The target is the electron transport complex subunit RnfC from Clostridia, possibly a single domain of it.

Target sequence: MTEMTGVVRKVRLMLSQHIGAPAVPVVREGDLVEKGQMIAEPAQGLSVAIHASVSGRVVEVTEKYVIIYNSSE

Starting nanobody, numbered sequentially like the target: QVQLQESGGGLVQAGGSLRLSCAASGSIRSIGDMDWDRQAPGKQRELVATIISSGNTIYADSVKGRFTISRDNAKNTVYLQMNSLKPEDTAVYYCNAHIELRRGEPRDYWGQGTQVTVSS

Here is the predicted structure of the unmutated complex.
Amino acid sequence: MTEMTGVVRKVRLMLSQHIGAPAVPVVREGDLVEKGQMIAEPAQGLSVAIHASVSGRVVEVTEKYVIIYNSSE
Amino acid sequence: QVQLQESGGGLVQAGGSLRLSCAASGSIRSIGDMDWDRQAPGKQRELVATIISSGNTIYADSVKGRFTISRDNAKNTVYLQMNSLKPEDTAVYYCNAHIELRRGEPRDYWGQGTQVTVSS
Repeated sequence: MTEMTGVVRKVRLMLSQHIGAPAVPVVREGDLVEKGQMIAEPAQGLSVAIHASVSGRVVEVTEKYVIIYNSSE
Repeated sequence: QVQLQESGGGLVQAGGSLRLSCAASGSIRSIGDMDWDRQAPGKQRELVATIISSGNTIYADSVKGRFTISRDNAKNTVYLQMNSLKPEDTAVYYCNAHIELRRGEPRDYWGQGTQVTVSS
């Protein structure tokens, strides 16, 4: 298998990754985020924070997920 | 059950155009982001274009200005208009969609792929 570099990546980060209430986004469409940055905080009750798995631009925020676009620049 | 069916691939000379379609069928409540990916022989699969539920679009740098992704939500169909084709666009093109069913977690679905071959 031959690997290519420079691949554009899109990640969808689900706001609910466990039993419990979905995390509440703290970012908006258009924001730049860094890998590891908190993008959603825990809701009331049983909930966990969500952090960006890649650096990039937030391109969609919904009640269920956040999409980040990471281009190789 | 959800099925994605691609069409529109084929052989075309450099500089030519093709329009790919991908229709989703089944018990669908809503469709989120829809993508076209491609994989050339000996290379890793790469994202070509995406259209998110709001209608905003994202393109790989290698196709910007030449390819246009669009969707028809009434038909649960995504399109890829491919203009000014180059030999390096030769690949199998895959449709992908994030789909919410009436019950259960949303899931990603993929089509079988359609071959696009661009000759000099």

All structures and changes in binding here are computer predictions, not laboratory measurements.

The first mutant combines G32Y in CDR1 with I52T in CDR2, and its predicted engagement of the target intensifies. Glycine only grazes the target's Y65, whereas tyrosine rests against it and hydrogen-bonds to K64. T52 keeps isoleucine's contact with the target's E60 and adds a hydrogen bond through its hydroxyl. Nearby, the binder's S54 gains hydrogen bonds to E60, and its N56 gains one to the target's E29. The credit cannot be divided between the two mutations. This mutant becomes the parent, the best design so far and the base for further mutations.

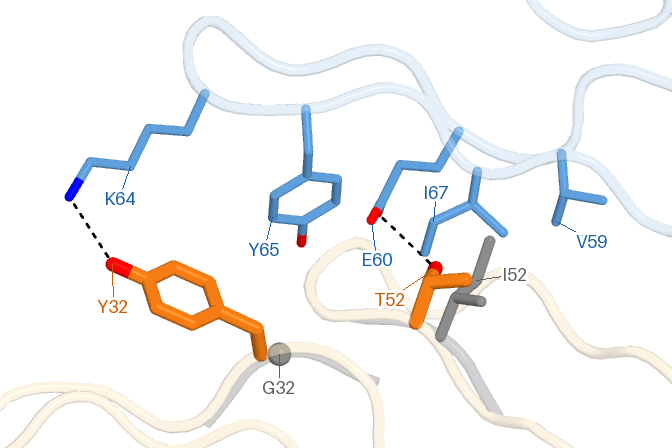
G32Y and I52T near the target's E60, K64 and Y65, with old side chains in gray, new ones in orange and target residues in blue. Each close-up shows one of several predicted models, with close polar atoms joined by dashes; some don't hold up in repeat predictions, and the text doesn't count them.

With D33A in CDR1 and D108E in CDR3, predicted binding trails the parent's by a wide margin. D33 forms salt bridges with the target's K10 and R12 and touches I67, while D108 also pairs with R12. The mutant has no reliable pose. Removing an acid that serves two basic residues is a plausible cause, but this pair cannot isolate it.

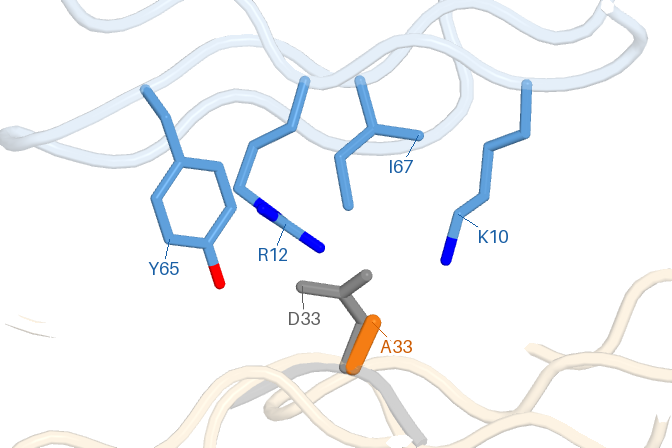
D33A, overlaid on the parent's pose, near the target's K10, R12 and I67.

In a word, the prediction for D108Q is worse. The neutral amide gives up the salt bridge to the target's R12 and finds no steady partner. The binder's framework residue L47 also loses touch with the target's Y69, so the effect may extend beyond one ion pair.

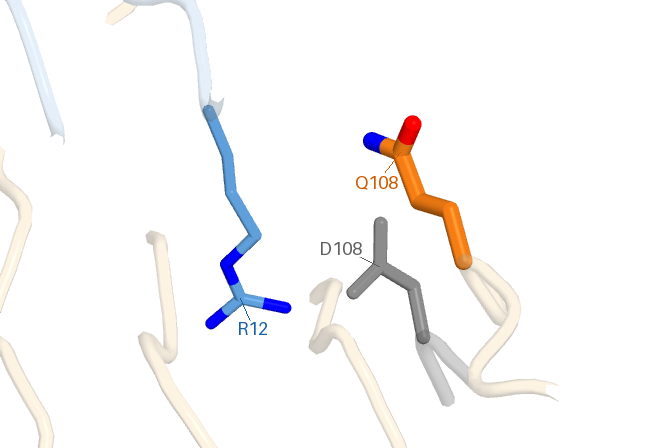
D108Q beside the target's R12.

Modelled engagement stays about the same with N56H and Y59F, both in CDR2. N56 hydrogen-bonds to the target's E29 and to the backbone of V59. Histidine keeps the E29 bond and leans against V59 instead. The binder's Y59 only brushes the target's Y69, and F59 bonds to it through the backbone, which needs no side-chain hydroxyl. Neither mutation is carried forward.

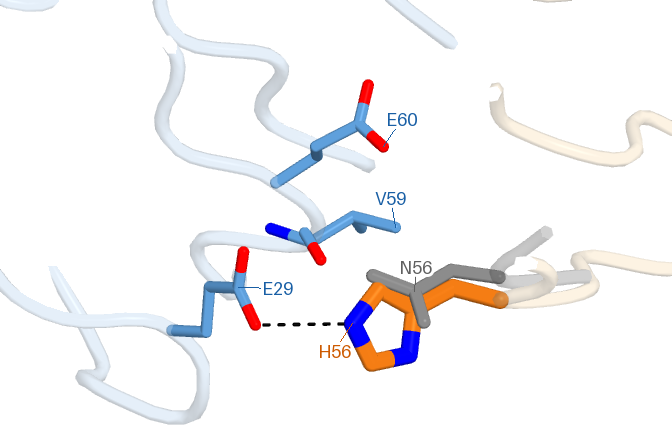
N56H near the target's E29, V59 and E60.

Predicted binding of T52N falls far behind the parent's. Threonine both touches and hydrogen-bonds to the target's E60, while the asparagine mutant settles into no trustworthy pose. Asparagine is also polar, so threonine's compact, beta-branched shape may be what counts.

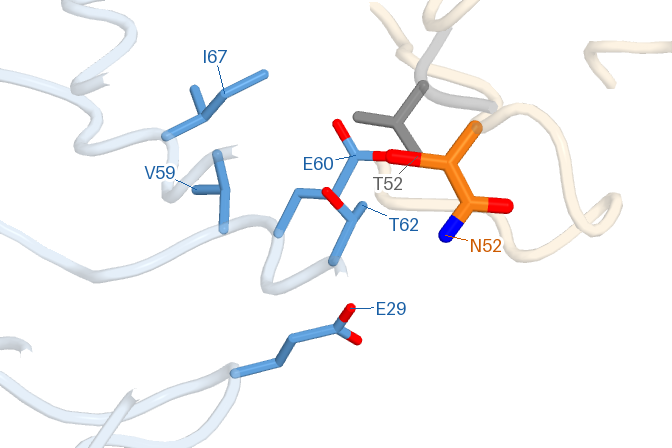
T52N near the target's V59, E60 and T62.

The computed verdict on N56Y is worse. Tyrosine lies against the target's V59 but makes neither of asparagine's hydrogen bonds. Histidine kept the bond to the target's E29 in a mutant that held level, which suggests that this bond is the useful one.

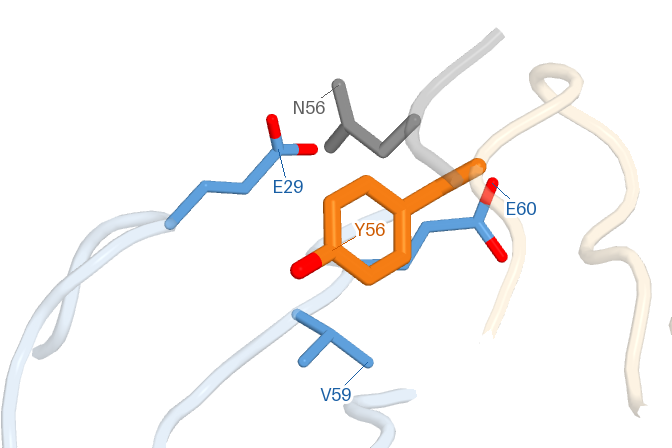
N56Y near the target's E29, V59 and E60.

With D108E alone, predicted engagement wanes. Glutamate keeps the charge but is one methylene longer, and it holds neither the target's R12 nor anything else steadily. A new contact between the binder's H98 and the target's M14 does not compensate. The drop is smaller than with D33A included, implying that D33 matters in its own right.

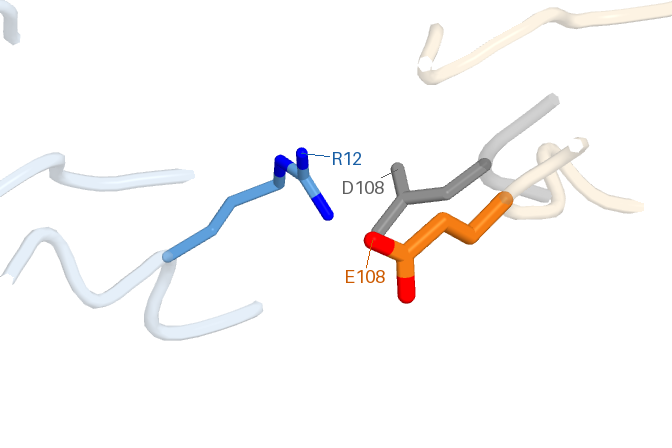
D108E beside the target's R12.

Modelled binding of H98F, in CDR3, surpasses the parent's. Histidine touches and hydrogen-bonds to the target's R12. Phenylalanine gives up that bond but spreads across R12, M14 and Y65, a patch whose arginine stem, thioether and aromatic ring probably suit a nonpolar ring. The binder's Y32 trades its hydrogen bond with the target's K64 for simple packing, and its E100 loses a salt bridge to the same lysine, so those polar links appear expendable. This mutant is the new parent.

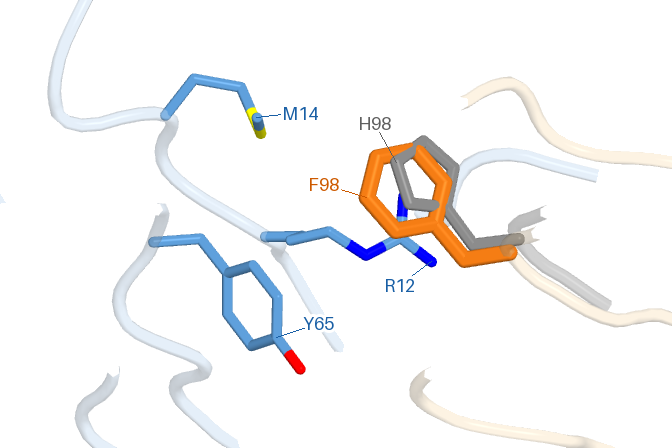
H98F against the target's R12, M14 and Y65.

For F98W, the prediction comes out worse. Tryptophan reaches the same target residues, R12, M14 and Y65, but the binder's Y32 loses contact with the target's K64, and its S53 loses a backbone hydrogen bond to E60. The larger ring may nudge the neighbouring loops out of place.

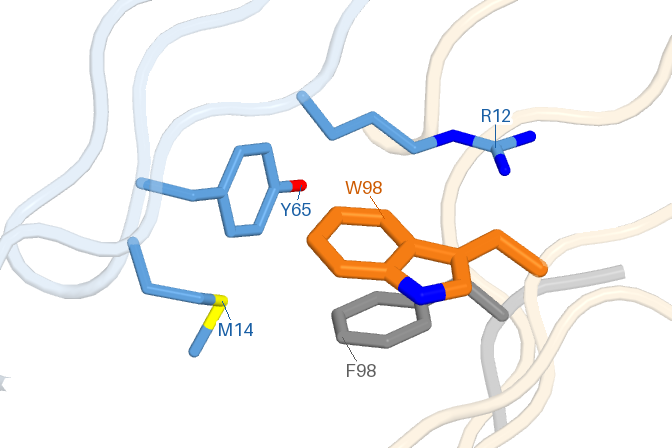
F98W against the target's R12, M14 and Y65.

Predicted engagement weakens sharply with T50E in CDR2. Threonine simply touches the target's K10, while glutamate adds a salt bridge to it, along with packing and a hydrogen bond to Y69. The binder's T52 loses its hydrogen bond to the target's E60. The contacts alone do not explain so large a drop. Possibly another acid is costly to bury where the binder's D33 and D35 already pair with K10.

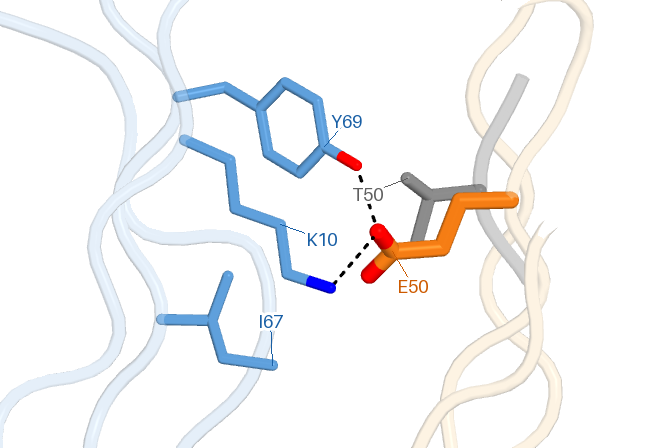
T50E near the target's K10, I67 and Y69.

Computed binding of D108T resembles that of the parent, which stays in place. Threonine only skims the target's R12, so the salt bridge is dispensable, at least with F98 present. Glutamine and glutamate, tried with H98, may have suffered more from their length than from the missing ion pair.

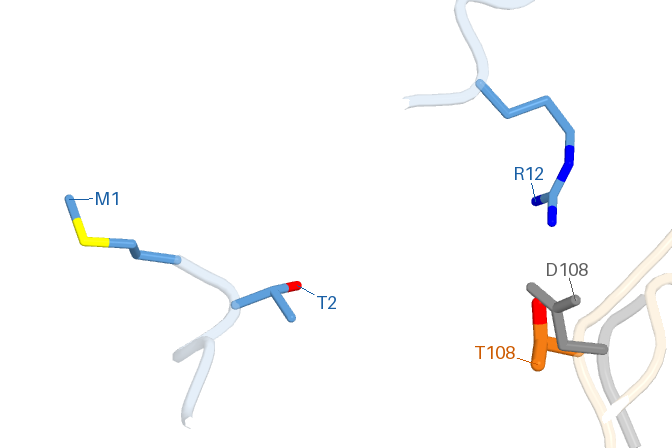
D108T near the target's M1, T2 and R12.

Pairing D35E in CDR1 with D108Y gives a far worse prediction. E35 preserves aspartate's salt bridge to the target's K10, and Y108 replaces the salt bridge to R12 with a hydrogen bond. The binder's F98 also slips off the target's Y65. Both side chains grow, so crowding is plausible, but neither can be blamed alone.

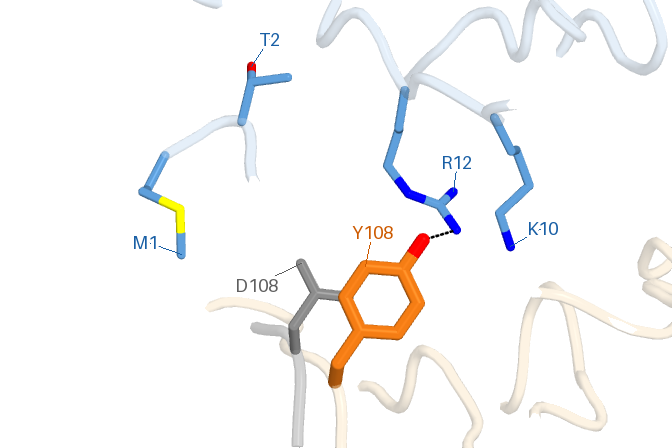
D108Y near the target's T2, K10 and R12.

Modelled engagement drops steeply with I58F in CDR2 and F98I. In the parent, I58 sits against the target's V59 and Y69, and F98 covers R12, M14 and Y65. The mutant has no dependable pose. Both positions stay hydrophobic, so shape evidently matters at one or both.

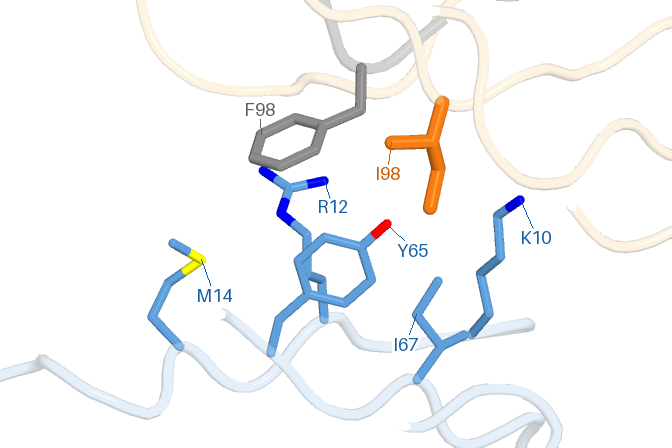
F98I near the target's R12, M14 and Y65.

Predicted binding of F98Y trails the parent's. With the added hydroxyl, the ring keeps the target's R12 but leaves M14 and Y65. The binder's Y32 and E100 recover their polar links to the target's K64, as with histidine, while Y32 stops packing against it. The wider nonpolar contact seems to be worth more than those links.

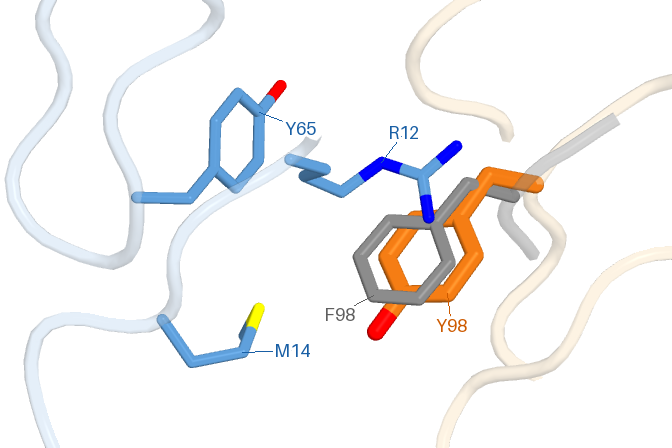
F98Y near the target's R12, M14 and Y65.

Summed up in a word, I58W is predicted to be worse. Tryptophan keeps the target's Y69 but loses V59, and the pose shifts. The binder's T50 gains a hydrogen bond to the target's K10 and contact with Y69, its N56 leans onto V59, and its T52 loses the hydrogen bond to E60. The indole is probably too bulky for the space isoleucine fills.

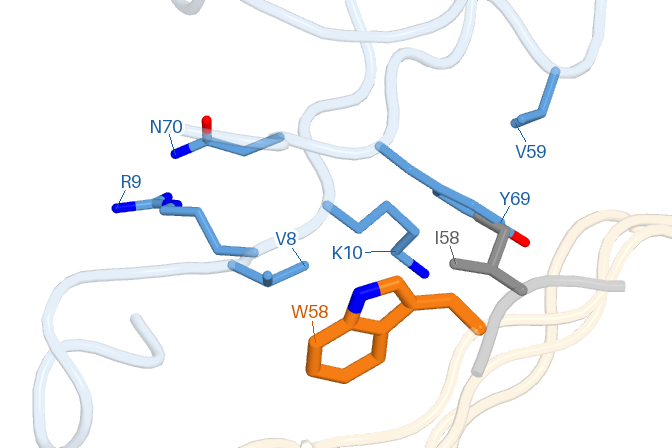
I58W near the target's V59 and Y69.

Computed engagement fades markedly with F98Q. Glutamine touches and hydrogen-bonds to the target's R12, much as histidine did, but misses M14 and Y65. A polar bond appears to be a poor substitute for the ring's broad face.

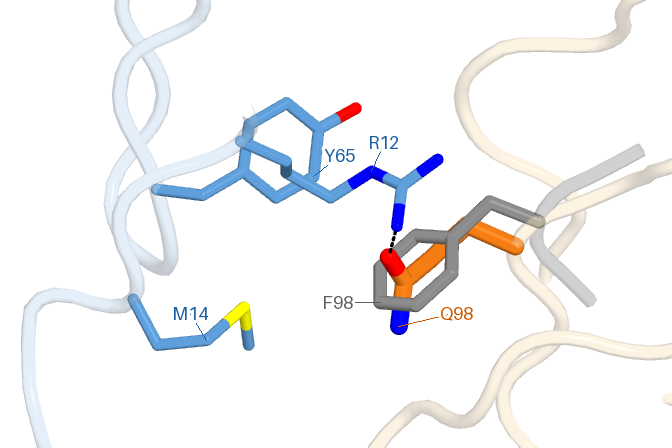
F98Q near the target's R12, M14 and Y65.

Modelled binding of F98N lags far behind the parent's. The shorter amide touches only the target's R12, without a hydrogen bond. Losing M14 and Y65 again points to a need for nonpolar surface here.

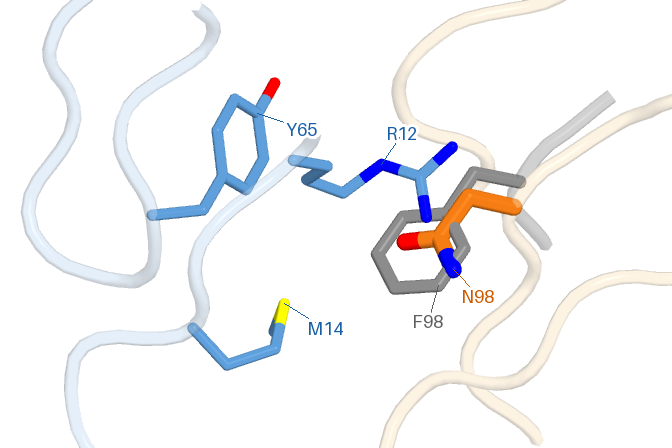
F98N near the target's R12, M14 and Y65.

The forecast for T52Q is far worse. Threonine's close fit with the target's E60 gives way to a complex with no credible pose. Both amides have this effect, whereas isoleucine and threonine each support a pose, consistent with a preference for beta-branching.

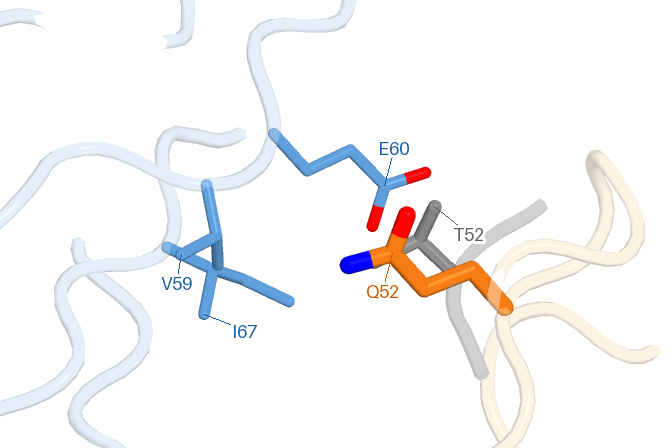
T52Q near the target's V59, E60 and I67.

With T50F, predicted engagement intensifies. Where threonine touches only the target's K10, phenylalanine spans K10, V59, I67 and Y69, and the binder's D35 now also nestles against K10. The binder's T52 loses its hydrogen bond to the target's E60, so that bond is not essential. Set beside T50E, this suggests a site that rewards nonpolar coverage over added charge. The mutation is kept.

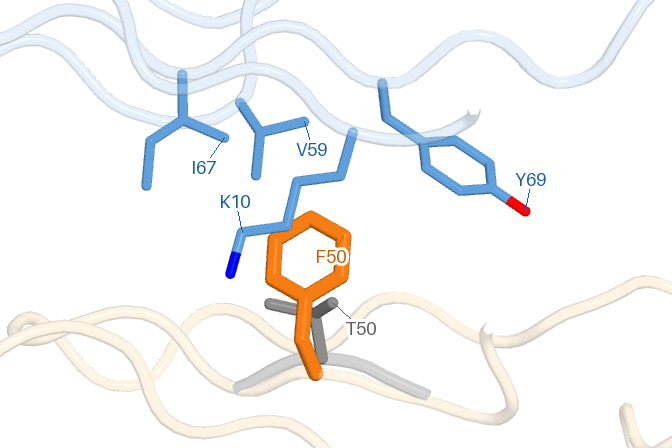
T50F against the target's K10, V59, I67 and Y69.

This mutant, carrying G32Y, T50F, I52T and H98F, is the best design overall. It is predicted to bind far better than the starting nanobody, with moderate confidence in the modelled interface.

Final sequence: QVQLQESGGGLVQAGGSLRLSCAASGSIRSIYDMDWDRQAPGKQRELVAFITSSGNTIYADSVKGRFTISRDNAKNTVYLQMNSLKPEDTAVYYCNAFIELRRGEPRDYWGQGTQVTVSS

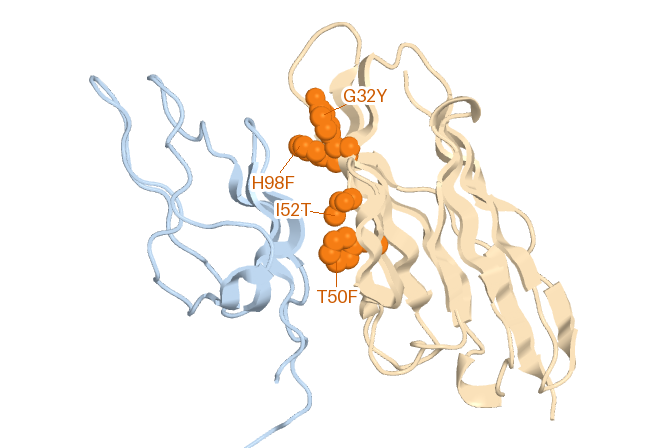
The whole final complex, with the target in pale blue, the binder in pale orange and side chains that differ from the start as orange spheres.

The predictions favor a binder that covers two patches on the target's strands with phenylalanine: F50 over K10, V59, I67 and Y69, and F98 over R12, M14 and Y65. Between them, the binder's D33 and D35 meet the target's K10, with D33 also holding R12. In CDR2, the models favor a beta-branched residue at 52 and hydrogen-bonding serines at 53 and 54 around the target's E60, a donor at 56 for E29, and isoleucine at 58 against V59 and Y69. Y32 adds contact with the target's K64 and Y65, though it was only tried together with T52. Binder position 108 seems to need a short side chain more than a charge.

The predictions argue against glutamate at binder position 50, amides at 52, tyrosine at 56, tryptophan at 58, long side chains at 108, polar or oversized replacements for F98, and probably removal of D33. On this target they favor well-fitted nonpolar contact, even at the price of a hydrogen bond or salt bridge.